Biochemist: How does a helical binder grip a patch where exposed hydrocarbon sits among charged side chains and loop backbone? That is the problem posed by this RGS domain-containing protein from Bilateria.

The target sequence is: SGRAGADEVLAWGRSFERLVRSPTGRAHFRHFLRGEFSEDNLLFWLACEELRAGTDDTSLPERMRTIYEEYISILSPREVSLDSRAREAINEGMEEPGVGTFDEAQQQIYMLMQRDSYPRFLASEHYRSLLQGAPDKSTAAVSQDSRPVNPRRR

The starting binder, a minibinder of 85 residues, is: DEFEAKLLAVLRQKIQKRLKQAARALGAGMDPEEVAKLEEKLERASERMMEELAEEIKKNGFSESSLEELFAEMFDEVIEEVLSD

Modelled complex:
Amino acid sequence: SGRAGADEVLAWGRSFERLVRSPTGRAHFRHFLRGEFSEDNLLFWLACEELRAGTDDTSLPERMRTIYEEYISILSPREVSLDSRAREAINEGMEEPGVGTFDEAQQQIYMLMQRDSYPRFLASEHYRSLLQGAPDKSTAAVSQDSRPVNPRRR
Amino acid sequence: DEFEAKLLAVLRQKIQKRLKQAARALGAGMDPEEVAKLEEKLERASERMMEELAEEIKKNGFSESSLEELFAEMFDEVIEEVLSD
Repeated sequence: SGRAGADEVLAWGRSFERLVRSPTGRAHFRHFLRGEFSEDNLLFWLACEELRAGTDDTSLPERMRTIYEEYISILSPREVSLDSRAREAINEGMEEPGVGTFDEAQQQIYMLMQRDSYPRFLASEHYRSLLQGAPDKSTAAVSQDSRPVNPRRR
Repeated sequence: DEFEAKLLAVLRQKIQKRLKQAARALGAGMDPEEVAKLEEKLERASERMMEELAEEIKKNGFSESSLEELFAEMFDEVIEEVLSD
């Protein structure tokens, strides 16, 4: 299933890297960020990860332009806040495409989330509820149908 | 002119987002009354910012890099003004 076990939820509290590299962890963190109006920081970071993981150099310029239009351009409502140095590096890289074009901006946004949003997530009622209600790893592997999500389901 | 209206709508949305982020960050530790006053100051400043952006676009037209620079400078000024009170 997609549920995180108690050990995984605890690991999120010890490492921002573990949180954002977990698909389930990202879903919870994204939900928290939506309430803080900063969800686009995580989405940008993830888009950059996906760009780097891709191996098709033919589509690289198109994939870079998609990221730029969605998260970098002043015309985008999802623009992330970057300093001028990071913007200059991106603008230069858009003229001579490379997989590393967004690396500095991605790191800047990662560090911002780690220093700002992440501590508040760990202090949030959302995360505290996960710690109390996280399924035991041994029972989480048993069956999806045995886990109540809605008292009336099934 | 339709482009200008759409651009201003996007800029307003971005200002609103940035102001909500700023209100949350600056209001940490404040009681609800203080947060409400902070939000009111930020909202009034955002309306001035929108007026200035609209006038700048009308006067000098659209340039993505110029607008990015102007937006960042004006937002910094709004935050400084609100904090100086």

Structural biologist: It has to cover the greasy parts while giving nearby polar groups partners to replace water. At the start, the binder's first and third helices face the target's I74–E79 loop, and the first also reaches the target's F37 and D40. All structures and binding effects here are computed predictions, not measurements.

Biochemist: What does F3→Y, early in the binder's first helix, do?

Structural biologist: Predicted binding is unchanged. Neither ring makes steady contact with the target, so we keep the starting design.

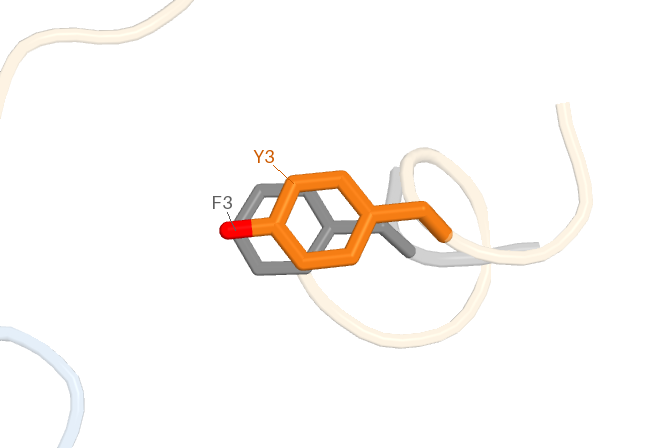
F3→Y, with no target residue near enough to draw; close-ups show old side chains in gray, new ones in orange and target residues in blue. Here and below, any dashes link polar atoms that lie close in one sampled model; the text counts only contacts that most of the models share.

Biochemist: And K20→A, further along that helix?

Structural biologist: That is a poorer predicted binder. Lysine lies against the target's F37, and with alanine no reliable pose emerges. Lysine's long hydrocarbon stem probably supplies cover that a methyl cannot.

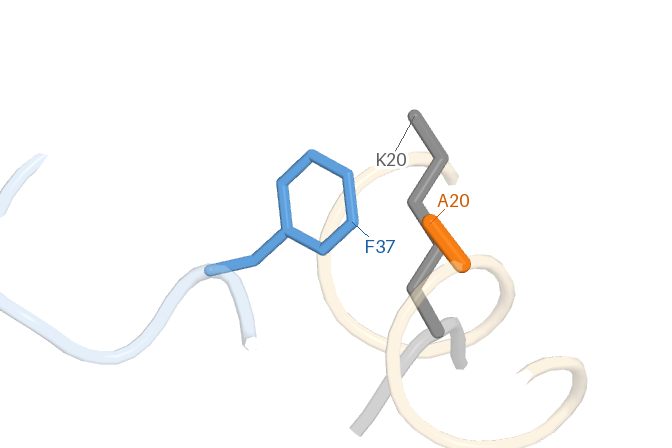
K20→A beside the target's F37.

Biochemist: What about A25→S, also in the first helix?

Structural biologist: Predicted binding is greatly improved. Alanine has no lasting contact, whereas serine hydrogen-bonds to the target's D116. A small hydroxyl donor seems well matched to that carboxylate. The binder's E64 also gains contact with the target's L75. This becomes the current lead.

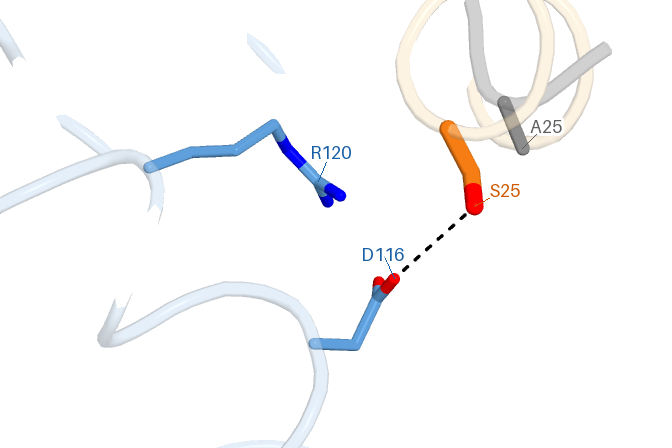
A25→S with the target's D116 and R120.

Biochemist: Suppose we combine R18→N/Q21→F/F62→I, in the first helix and a loop?

Structural biologist: The variant is a far poorer predicted binder, with no dependable pose. In the current lead, R18 forms a salt bridge with the target's E79, Q21 hydrogen-bonds to the target's F37 backbone, and F62 touches the target's L75. Phenylalanine cannot make glutamine's bond, but no single replacement can be blamed.

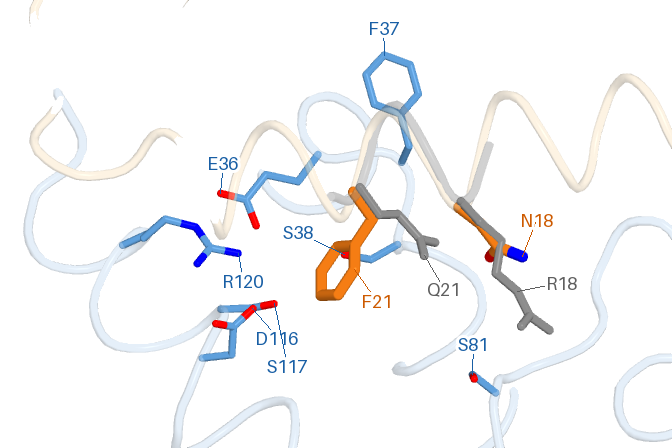
R18→N/Q21→F near the target's F37, S38, S81 and D116.

Biochemist: How does R18→V fare alone?

Structural biologist: Predicted binding is sharply reduced. Valine leaves the target's E79 and S81 and meets its P151 in a shifted pose, and the binder's S25 loses its bond to the target's D116. A branched, nonpolar side chain may suit this polar spot badly.

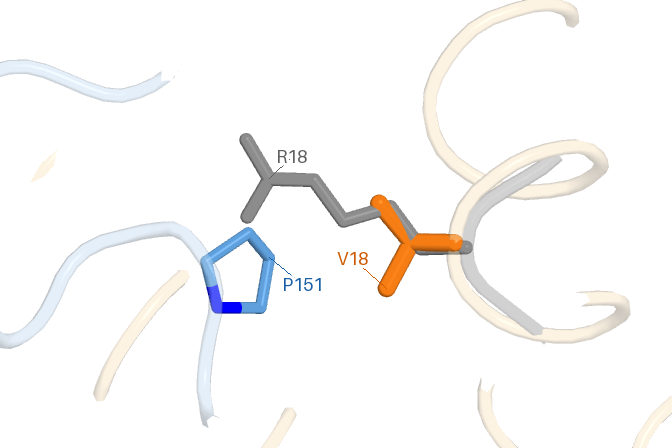
R18→V with the target's P151, the old binder laid onto the new pose.

Biochemist: In the third helix, what comes of E68→Q?

Structural biologist: It is a better predicted binder, and the new current lead. Glutamate forms a salt bridge with the target's R87. Glutamine gives that up but still rests against the target's I74 and R87, adding hydrogen bonds to its I72 backbone and E79. An amide can donate where a carboxylate cannot, and removing negative charge near E79 plausibly helps too.

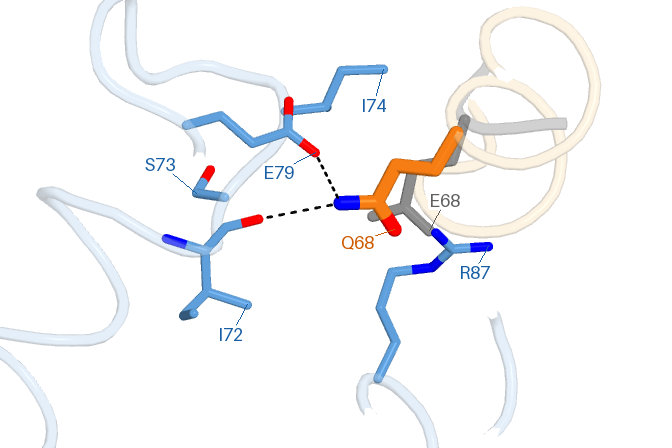
E68→Q among the target's I72, I74, E79 and R87.

Biochemist: What about Q13→Y/R24→K/E64→P, across both helices?

Structural biologist: Predicted binding is improved, and all three are carried forward. Tyrosine settles against the target's P77, which glutamine only grazes. Lysine keeps contact with the target's E36 but loses arginine's bond to the G35 backbone. Proline stays against the target's I74, without glutamate's hydrogen bonds. Better nonpolar packing may outweigh the lost bonds, though the individual contributions are unknown.

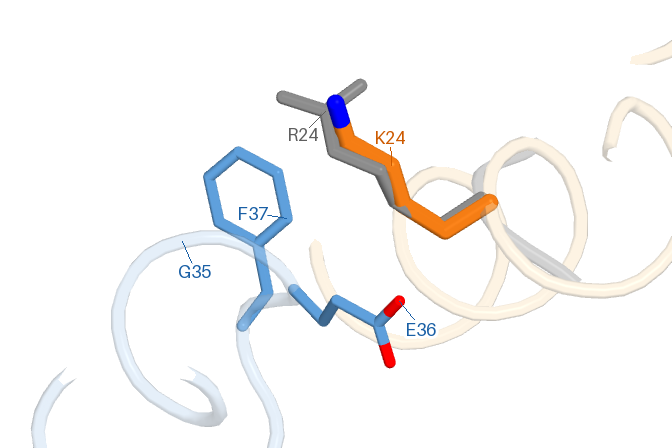
R24→K beside the target's G35, E36 and F37.

Biochemist: And R18→Q on this design?

Structural biologist: Predicted binding stays about level, so the current lead stands. Arginine here hydrogen-bonds to the target's S81, without its earlier salt bridge, and glutamine makes that bond too.

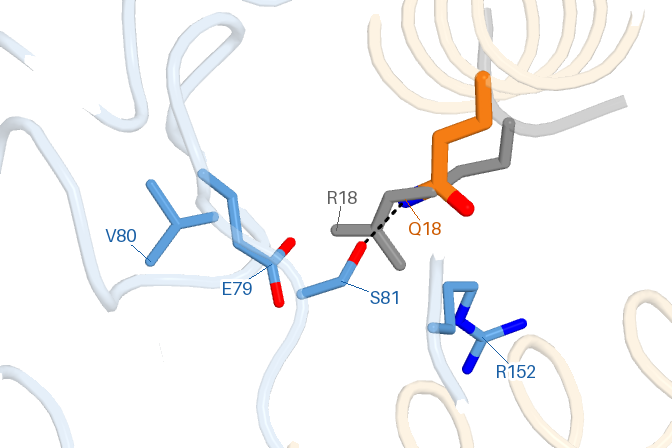
R18→Q near the target's E79, V80 and S81.

Biochemist: What does S63→T do in the binder's loop?

Structural biologist: It leaves predicted binding unchanged. Neither residue holds on to the target. The binder's E69 gains a salt bridge with the target's R87, while the binder's F62 leaves the target's I74 and L75, perhaps an even trade. We keep serine.

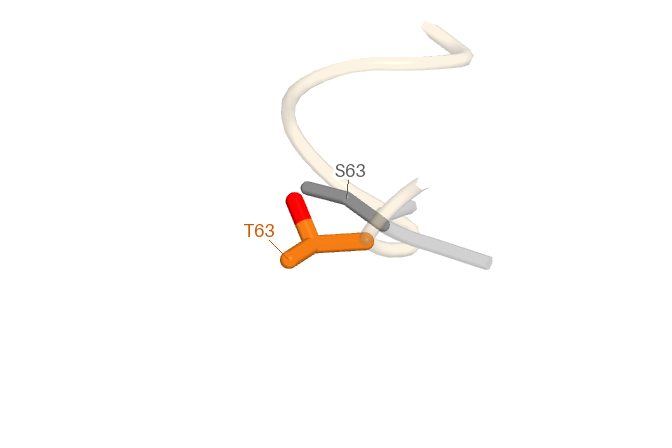
S63→T, with no target residue within drawing range.

Biochemist: And R18→S?

Structural biologist: Again, predicted binding is much the same, and arginine stays. Serine has no steady contact, so the bond to the target's S81 appears dispensable. Valine's penalty may reflect its shape and greasiness, or the earlier design it sits in.

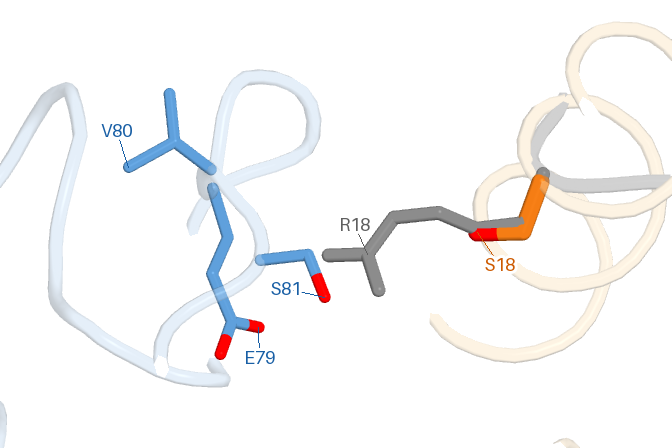
R18→S near the target's E79, V80 and S81.

Biochemist: How about Q68→M?

Structural biologist: Predicted binding is reduced. Methionine still lies against the target's I74 and R87, but the hydrogen bonds to its I72 backbone and E79 vanish. As with glutamate, this suggests that a donor matters beyond filling the space.

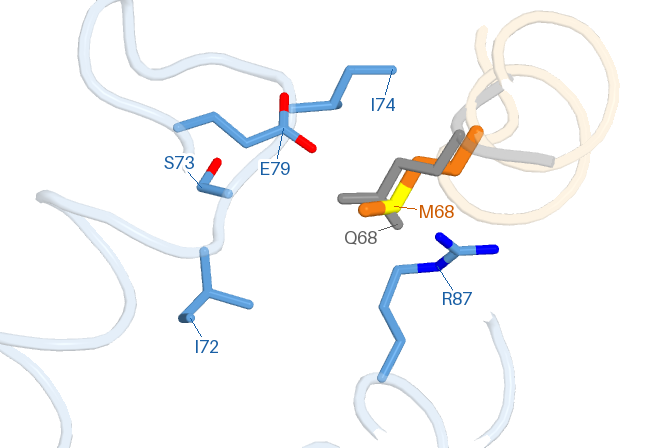
Q68→M among the target's I72, I74, E79 and R87.

Biochemist: What happens with S25→Y?

Structural biologist: That gives a much poorer predicted binder. Tyrosine presses against the target's D116 and R120 without making serine's hydrogen bond. Its hydroxyl probably sits too far from the helix to do the same job.

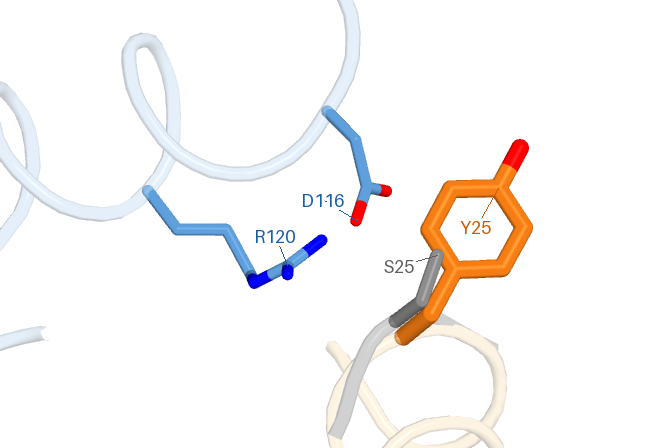
S25→Y with the target's D116 and R120.

Biochemist: And K17→Y, in the middle of the first helix?

Structural biologist: Predicted binding is strongly reduced. Lysine links two parts of the target, through a salt bridge to D40 and a hydrogen bond to the P77 backbone. Tyrosine only leans on the target's F37, which apparently cannot compensate.

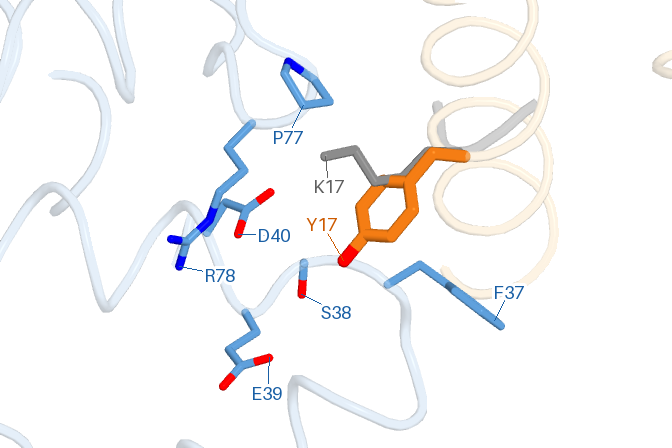
K17→Y among the target's F37, D40 and P77.

Biochemist: A helical turn earlier, what does K14→R do?

Structural biologist: It makes a poorer predicted binder. Lysine bonds to the target's I74 and S76 backbone, touches P77 and pairs with E79. Arginine keeps the I74 bond and the salt bridge but loses S76 and P77, and the binder's Q68 loses its bond to the target's E79. The compact ammonium group seems to fit this loop better than a broad guanidinium.

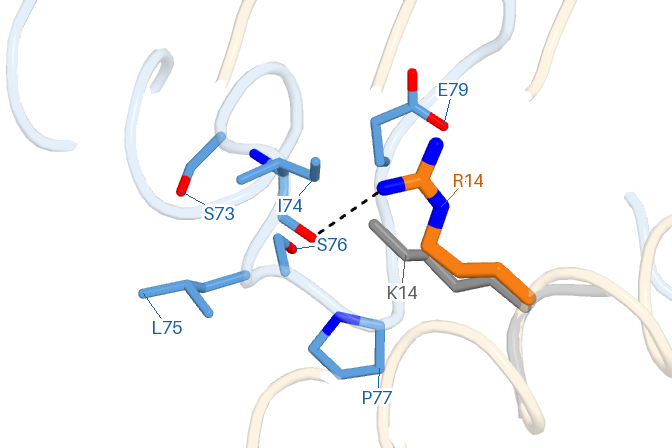
K14→R beside the target's I74, S76, P77 and E79.

Biochemist: And K14→F?

Structural biologist: Predicted binding is greatly reduced, and no convincing pose is found. Phenylalanine has neither charge nor donors, so it would presumably leave the target's loop carbonyls and E79 without their partner.

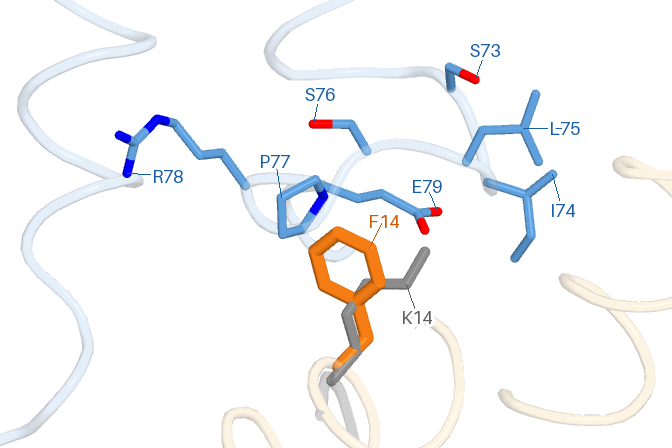
K14→F laid onto the earlier design's pose, near the target's I74, S76, P77 and E79.

Biochemist: What about F3→Y/S63→T/A72→D, the aspartate being in the third helix?

Structural biologist: Predicted binding is essentially unchanged, and none is kept. Tyrosine loses the contact that F3 now makes with the target's L75, and threonine stays clear of the target. Aspartate, where alanine touches nothing, pairs with the target's R87 but also approaches its E79. Attraction and repulsion may cancel.

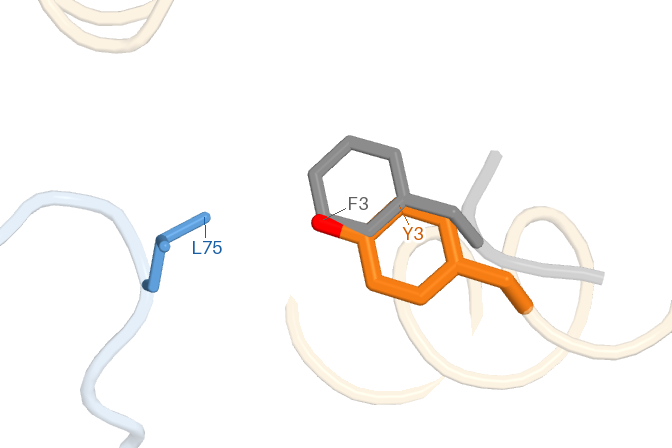
F3→Y beside the target's L75.

Biochemist: How does K14→H/Q21→R/P64→A turn out?

Structural biologist: It is a far poorer predicted binder. Histidine keeps the bonds to the target's loop backbone but lacks the E79 salt bridge. Arginine preserves glutamine's contacts with the target's F37 and S38, while alanine loses proline's contact with the target's I74. Losing lysine fits the other results at position 14, but this variant cannot isolate the cause.

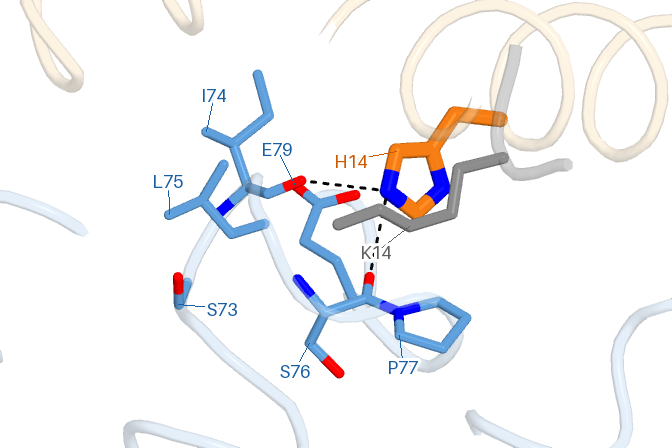
K14→H beside the target's I74, S76, P77 and E79.

Biochemist: What of E4→K, near the binder's N terminus?

Structural biologist: Predicted binding is unaffected. Neither side chain engages the target, which probably explains why reversing the charge matters so little. Glutamate stays.

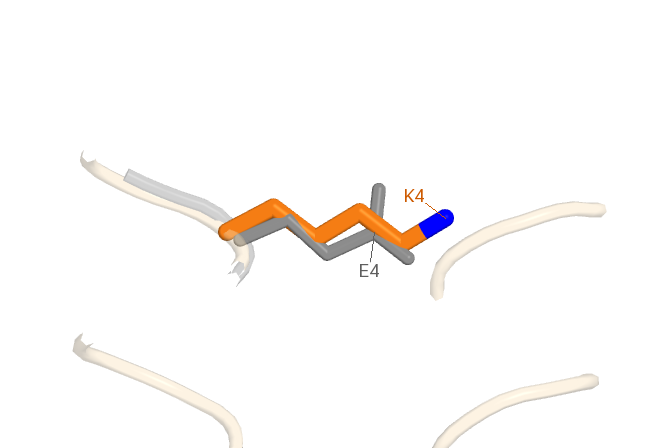
E4→K, with no target residue close enough to show.

Biochemist: And F62→Y in the loop?

Structural biologist: Predicted binding is about the same. Both rings rest on the target's I74 and L75, and the hydroxyl adds no bond, so phenylalanine remains.

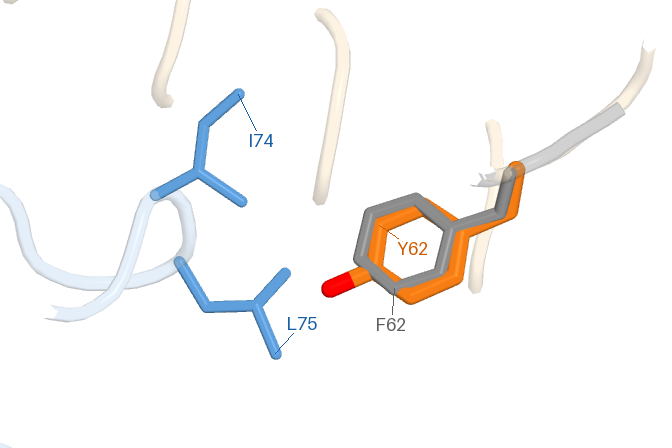
F62→Y against the target's I74 and L75.

Biochemist: Which design comes out best overall?

Structural biologist: The one carrying Q13→Y/R24→K/A25→S/E64→P/E68→Q. It is a far better predicted binder than the start, with a confidently modelled interface.

Its sequence is: DEFEAKLLAVLRYKIQKRLKQAAKSLGAGMDPEEVAKLEEKLERASERMMEELAEEIKKNGFSPSSLQELFAEMFDEVIEEVLSD

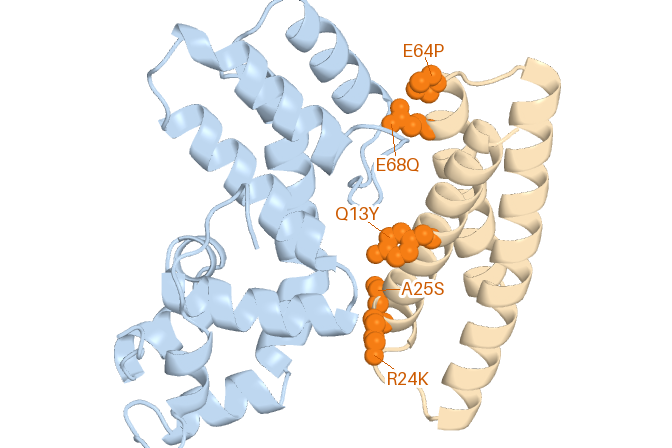
The final complex, with the target pale blue, the binder pale orange and side chains that differ from the start as orange spheres.

Biochemist: So what does this target want from a binder?

Structural biologist: The predictions favor precisely placed hydrogen-bond donors. On the binder, that means lysine at 14 for the target's loop backbone and E79, lysine at 17 for its D40 and P77, a small hydroxyl at 25 for its D116, and a neutral amide at 68 for its I72 and E79.

Around these, they favor a long side chain at binder position 20 over the target's F37. The best design also covers the target's I74, L75 and P77 with its own F62, P64 and Y13, and bonds to the F37 backbone through Q21, though the value of each is less certain.

Binder position 18 accepts glutamine or serine, and positions 3, 4 and 63 tolerate the replacements tried. The predictions argue against aromatic rings at 14, 17 or 25, arginine at 14, valine at 18, alanine at 20, and glutamate or methionine at 68.